The binder covers a surface of a type II toxin-antitoxin system RelE/ParE family toxin from Gammaproteobacteria, formed by a strand near the N terminus and the helices that follow it. Aromatic side chains lie there among charged and polar ones.

Target sequence: MTRYRTEYTKRFVKEFKKIDTVHQRVIQKYIEAHINNALNPRLTGKILKGDKAEFIRWRIGDYRLIATIEDDKLLVIALSVGHRKDVYKKF

The binder is a nanobody of 126 residues, starting from this sequence: QVQLVESGGGLVQAGGSLRLSCAASGRTDSLLSMGWFRQAPGKEREIVGAIDLITDSTYYADSVRGRVTISRDYAQNTVYLQMNSLKPEDTAVYYCAASSRLFLGVPRRAEDYNYWGQGTQVTVSS

Computed backbone of the complex, before any changes:
């Protein structure tokens, strides 16, 4: 059984660290339950539309996690995390 | 993907000091934390201290608090453990560990780390 591992960009980590600790805990638990070490990380995510179709998004309460997936490396690259009202402004 | 190589172990008299080094190579840009663990004969592997590579925040176990310091060389992807006032009970194999996983704060459990070095022996004689 092959499982995807997750790597985090410096941008992602800096964004994550700005979130309050209660929501950091919720986001971290979600990643470990549904994204990291997943057999199919796309199962719980949604591919973005249009010219952003290279990105996948997970919904974690009011927060969104945006990533790309490199299937040949079994790798999810977490790019950005933030409140749903803010996270898409940079894409 | 990531290789860790420890150095600096050896024999030292009680009250003395040692500096351990851990050089990381490979996909080091994916690492978020590095730490030091030790295992004495007949005991479980235990954390000594660790550092968040993004924020430079540190954690030290109570058994070594005030006697150890973790520092890093960003250019060489190297983390150091300075140990002072060494005691015979500090005798152990010391392991460098690294994690590419996301945690709140500095990860403290061995299972939080997914890369390990081979270890370096530290022996503190009385």
């Amino acid at each position: 059984m092959t499982r995807y591992r997750t790597e985090y960009t410096k941008r992602f980590v800096k964004e994550f660290k700005k979130i309050d600790t209660v929501h950091q805990r919720v986001i971290q638990k979600y990643i470990e339950a549904h994204i990291n070490n997943a057999l199919n990380p796309r199962l719980t995510g949604k591919i973005l539309k249009g010219d952003k179709a290279e990105f996948i998004r997970w919904r974690i309460g009011d927060y969104r996690l945006i990533a790309t997936i490199e299937d040949d490396k079994l790798l999810v690259i977490a790019l950005s995390v933030g409140h749903r009202k803010d996270v898409y402004k940079k894409f | 993907q990531v290789q860790l190589v420890e150095s600096g172990g050896g024999l030292v008299q009680a009250g003395g000091s040692l500096r351990l080094s851990c050089a990381a190579s490979g996909r080091t840009d994916s690492l978020l934390s590095m730490g030091w663990f030790r295992q004495a004969p007949g005991k479980e592997r235990e954390i000594v201290g660790a550092i968040d590579l993004i924020t430079d925040s540190t954690y030290y176990a109570d058994s070594v608090r005030g006697r150890v310091t973790i520092s890093r060389d960003y250019a060489q992807n190297t983390v150091y453990l300075q140990m002072n006032s060494l005691k015979p009970e500090d005798t152990a194999v010391y392991y460098c560990a690294a994690s590419s996983r996301l945690f709140l704060g500095v990860p403290r459990r061995a299972e939080d780390y997914n890369y390990w070095g081979q270890g370096t022996q530290v022996t503190v004689s009385s």

All structures and effects described here are model predictions, and none has been tested experimentally. Numbering is sequential along each chain and follows no antibody scheme.

At the start, binder CDR1 lies against the strand, with R27 forming a salt bridge to target E7. In CDR2, D52 pairs with target K17. In CDR3, R101 pairs with target E32, L102 rests on target Y8, F12 and F16, and L104 lies along target Q24, R25 and Q28.

## Variant 1: R101H

Here R101H in CDR3 is examined, and predicted binding is diminished. Arginine forms a salt bridge with target E32, whereas the histidine variant cannot be placed reliably. Histidine is shorter and mostly neutral, so it is probably a poor partner for the carboxylate. R101 stays.

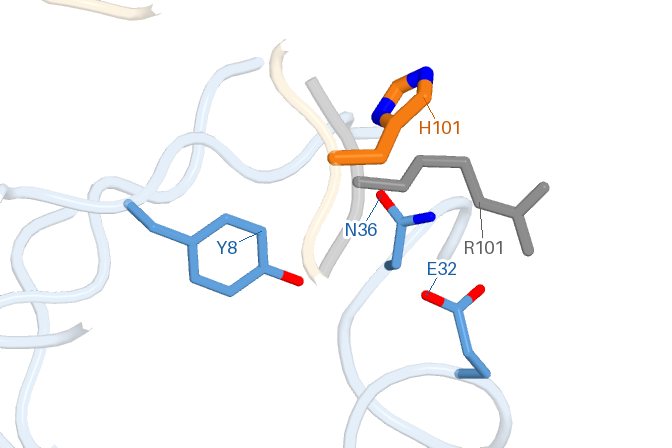
R101H near target Y8, E32 and N36, with the old side chain gray, the new one orange and target residues blue. Dashes in these pictures mark polar contacts in a single prediction; the text counts only contacts that most of the models share.

## Variant 2: S30V

Per the model, S30V in CDR1 boosts affinity. Both side chains lie against target E7, and valine may cover the nonpolar stem of that glutamate better. Binder R27 also loses its proximity to the like-charged target K73, and binder L32 leaves target Y8. This variant becomes the parent sequence.

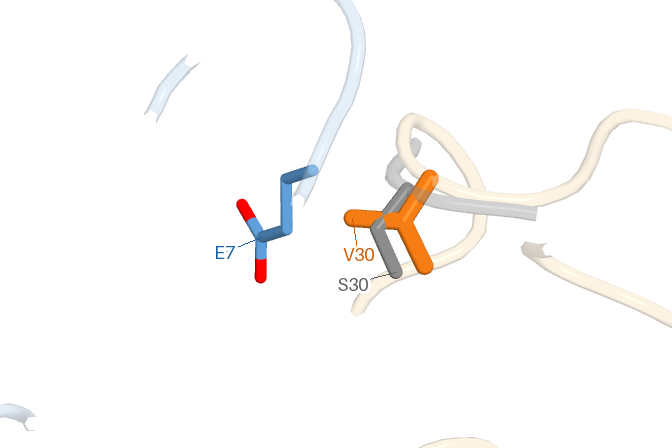
S30V with target E7.

## Variant 3: S100V and P107L

The predicted effect of S100V with P107L, both in CDR3, is strongly unfavorable. In the parent sequence, S100 only grazes target Y8 and P107 has no persistent contact, yet the variant has no dependable binding geometry. Losing proline could alter the loop's shape, but this pair cannot separate the two changes. Neither is kept.

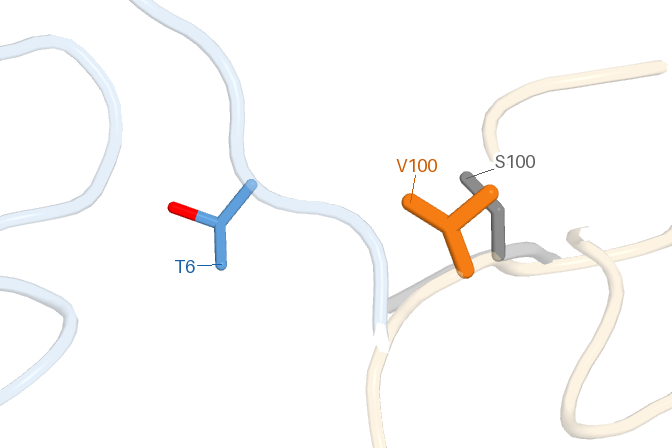
S100V with target T6.

## Variant 4: L102E

L102E in CDR3 pushes predicted binding sharply downward. Leucine sits against the rings of target Y8 and F16, and with glutamate the model finds no convincing placement. Burying a charge against this aromatic patch is likely to be costly. L102 stays.

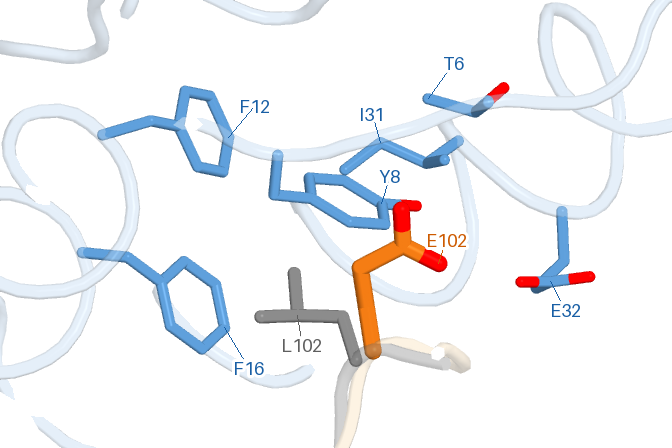
L102E laid onto the earlier design's pose, with target Y8, F12, F16 and I31 among the residues drawn.

## Variant 5: V30M

Here V30M in CDR1 is examined, and modelled binding is weaker. Methionine keeps the contact with target E7, and binder L102 gains one with target F12, so the contacts do not explain the decline. Compact valine may suit the site better than a long, flexible chain. V30 stays.

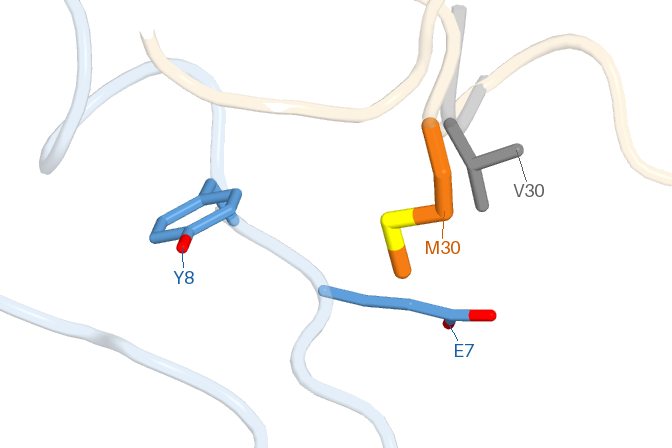
V30M with target E7 and Y8.

## Variant 6: D29V and L31I

Per the model, D29V with L31I in CDR1 raises affinity. D29 has no lasting contact, but V29 settles against target E7, while position 31 engages the target in neither form. The binder shifts: V30 moves from target E7 to T9 and K10, L32 trades target V13 for Y8, and R27 loses its salt bridge to target E7.

Replacing an acid with a nonpolar group near a glutamate plausibly helps, although neither change is tested alone. Both enter the parent sequence.

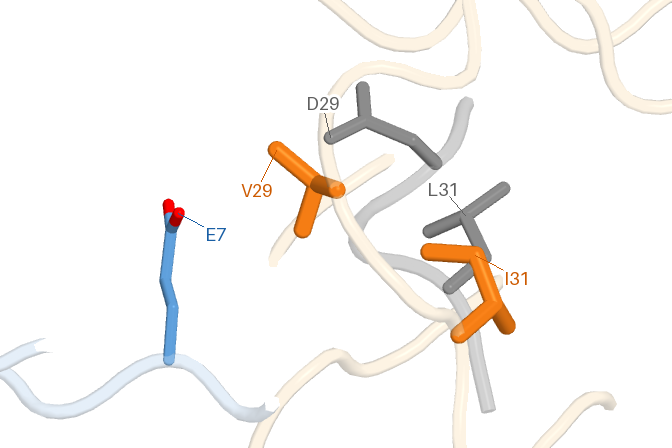
D29V and L31I with target E7.

## Variant 7: R101G and G105E

For R101G with G105E in CDR3, the computed effect on binding is unfavorable. Glycine gives up the salt bridge to target E32 and only brushes target Y8. Position 105 makes no stable contact before or after, and binder I54 gains one with target V13. The lost charge pair is a likely cause, though G105E may contribute. Both changes are dropped.

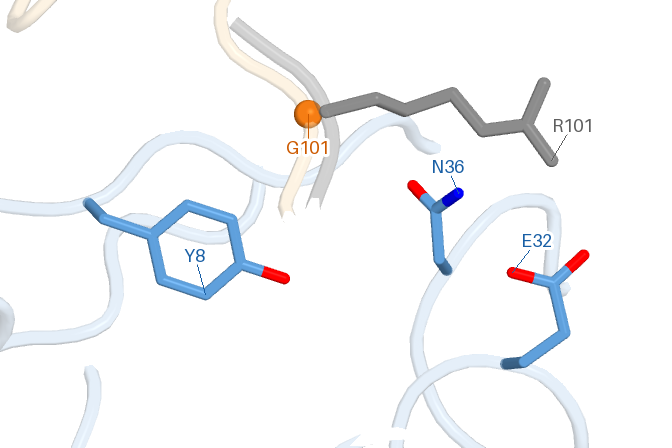
R101G with target Y8, E32 and N36.

## Variant 8: F103K

F103K in CDR3 sends predicted binding far downward. Either side chain only skims target Q28, and binder L32 and L102 gain contacts with target V13 and F12, respectively, so the contacts leave the loss unexplained. The ring may support the loop between its two leucines. F103 stays.

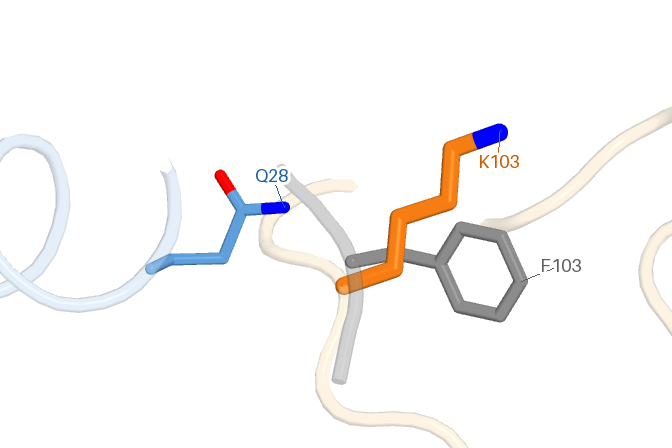
F103K with target Q28.

## Variant 9: S100V

Here S100V is examined alone, and predicted binding is essentially unaffected. Serine lightly touches target T6 and Y8, while valine rests on target E7 with no evident benefit. This points to P107L, or the combination, as the problem in variant 3, although the parent sequence has since changed. S100 stays.

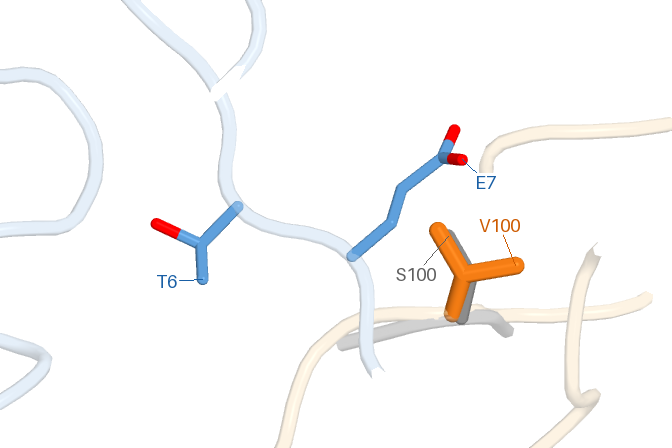
S100V with target T6 and E7.

## Variant 10: L53F

Per the model, L53F in CDR2 improves affinity. A marginal contact with target K17 becomes a backbone hydrogen bond to that residue. The ring cannot form this bond itself, so it may act by adjusting how the loop sits. F53 joins the parent sequence.

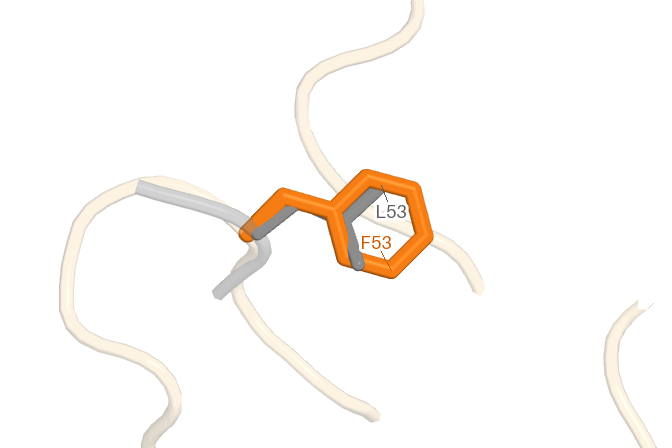
L53F, with no target residue close enough to be drawn.

## Variant 11: F103K

With F53 in place, the predicted effect of F103K is again unfavorable. Contact with target Q28 remains marginal. Binder L32 gains target V13, but binder R101 loses its salt bridge to target E32, which fits an indirect disturbance of CDR3. F103 is retained.

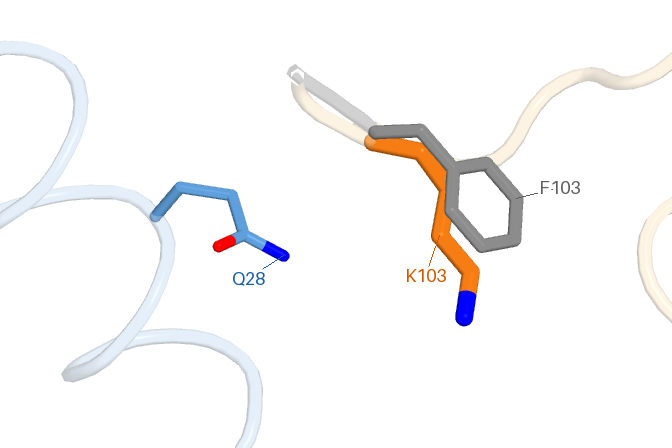
F103K with target Q28.

## Variant 12: R101S

R101S moves modelled binding downward. The salt bridge to target E32 disappears, and serine finds no regular partner. As a single change, it supports the inference that this CDR3 position needs arginine's reach and charge. The parent sequence stands.

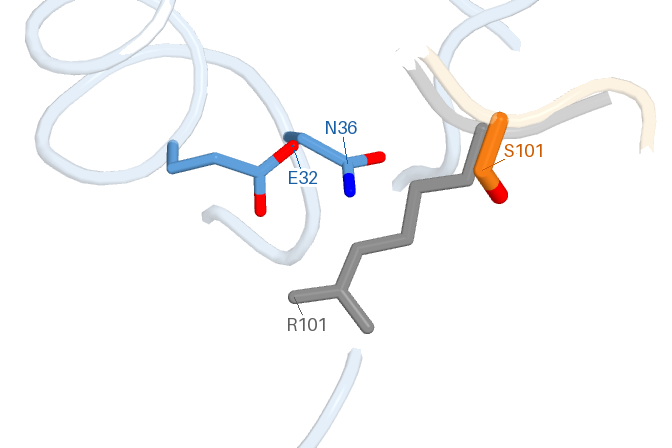
R101S with target E32 and N36.

## Variant 13: T58I

Here T58I in CDR2 is examined, and expected binding is about the same. Neither threonine nor isoleucine holds a contact with the target, so the added nonpolar surface probably has nothing to cover. T58 stays.

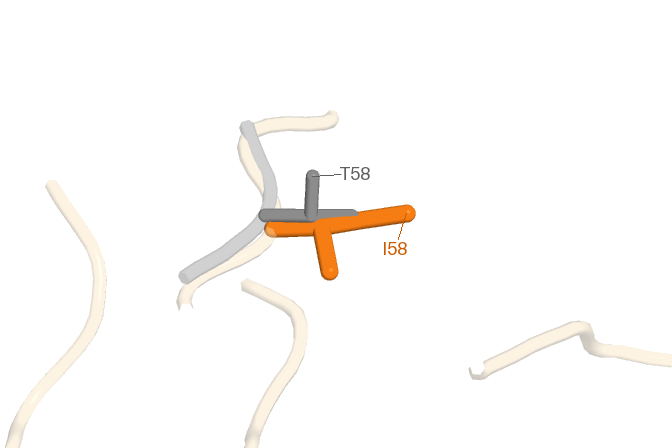
T58I, with no target residue near enough to be drawn.

## Variant 14: R101Y

Per the model, R101Y lowers affinity. Tyrosine loses the pairing with target E32 and makes no consistent contact of its own. New contacts from binder L32 to target V13 and binder I54 to target K17 do not make up the difference. Bulk apparently cannot replace the positive charge, and R101 stays.

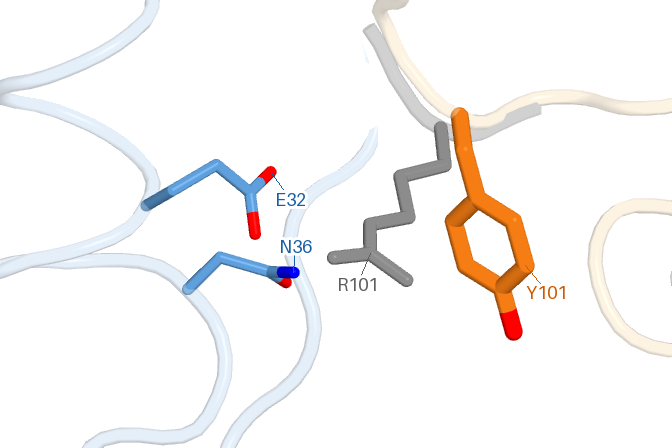
R101Y with target E32 and N36.

## Variant 15: L102A and L104M

The computed effect of L102A with L104M in CDR3 is strongly unfavorable. In the parent sequence, L102 lies against target Y8, F16 and Q28 and has a backbone hydrogen bond to Q28, while L104 covers target F16, Q24, R25 and Q28. The variant cannot be positioned with confidence. Alanine probably leaves a gap over the aromatic patch, but the share due to methionine is unknown. Both leucines stay.

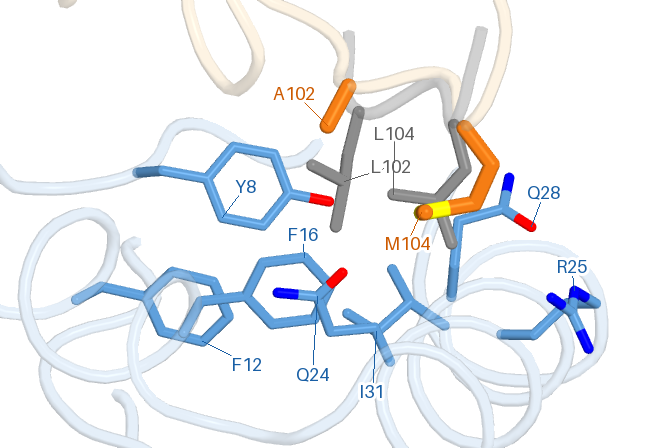
L102A and L104M laid onto the earlier design's pose, with target residues including Y8, F16, Q24, R25 and Q28.

## Variant 16: Y115Q

Y115Q in CDR3 leaves predicted binding basically where it is. Tyrosine only just reaches target R5 and E7, and glutamine has no sustained contact. This edge of the interface seems to contribute little, and the change is not kept.

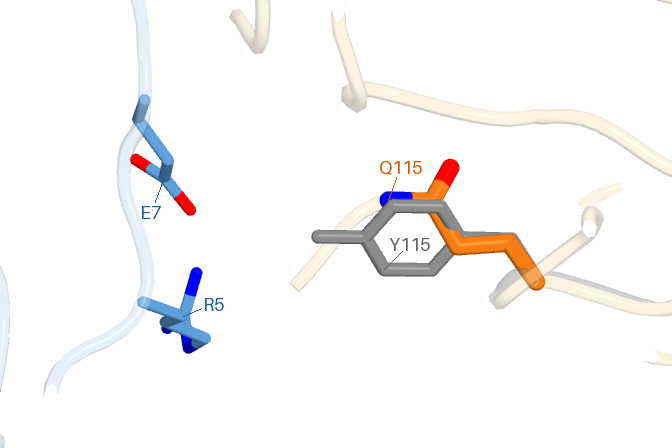
Y115Q with target R5 and E7.

## Variant 17: D52N

Here D52N in CDR2 is examined, and predicted binding is enhanced. Although D52 pairs with target K17 in the starting design, it has no stable contact in the parent sequence, and asparagine makes none either. The contacts do not account for the gain, but removing an unpaired charge near the interface may help. N52 is carried forward.

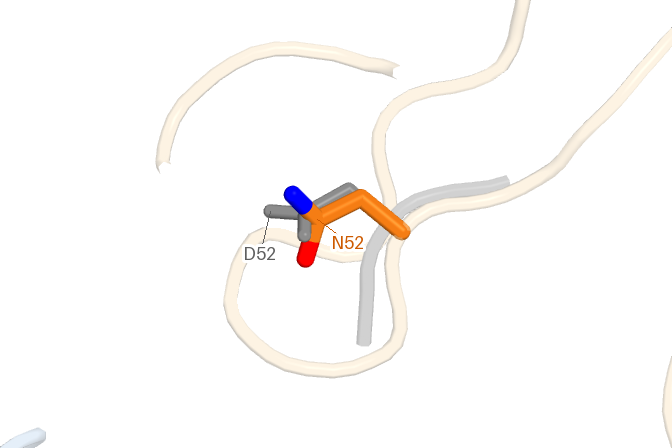
D52N, with no target residue close enough to be drawn.

## The resulting design

The best design is variant 17, which carries D29V, S30V, L31I, D52N and L53F. It is predicted to bind far better than the starting design, and its interface is modelled with confidence.

Final sequence: QVQLVESGGGLVQAGGSLRLSCAASGRTVVILSMGWFRQAPGKEREIVGAINFITDSTYYADSVRGRVTISRDYAQNTVYLQMNSLKPEDTAVYYCAASSRLFLGVPRRAEDYNYWGQGTQVTVSS

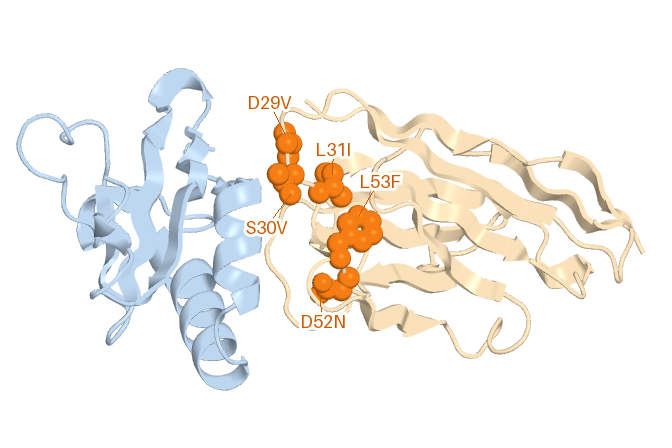
The whole final complex, with the target pale blue, the binder pale orange and side chains that differ from the start as orange spheres.

## What the target wants

The predictions favor a nonpolar CDR3 core beside a charge pair. Binder L102 covers target Y8 and F16 and makes a backbone hydrogen bond to Q28, while binder L104 spans target F16, Q24, R25 and Q28. Binder R101 supplies the long, positive side chain that reaches target E32. Phenylalanine is preferred to lysine at binder position 103, despite little direct contact.

Along the strand, the predictions favor compact nonpolar residues in CDR1: V29 on target E7, V30 on target Y8, T9 and K10, and L32 on target Y8. In CDR2, I54 rests on target F16, while F53 and neutral N52 are favored for reasons that may be indirect.

The changes to avoid in the binder are replacing R101 with a neutral residue, putting an acid at 102 or lysine at 103, and lengthening V30 to methionine. L102A with L104M and S100V with P107L are strongly disfavored as pairs. Extra peripheral contacts alone do not reliably improve predicted binding, so the CDR3 core and its salt bridge are the first things to preserve.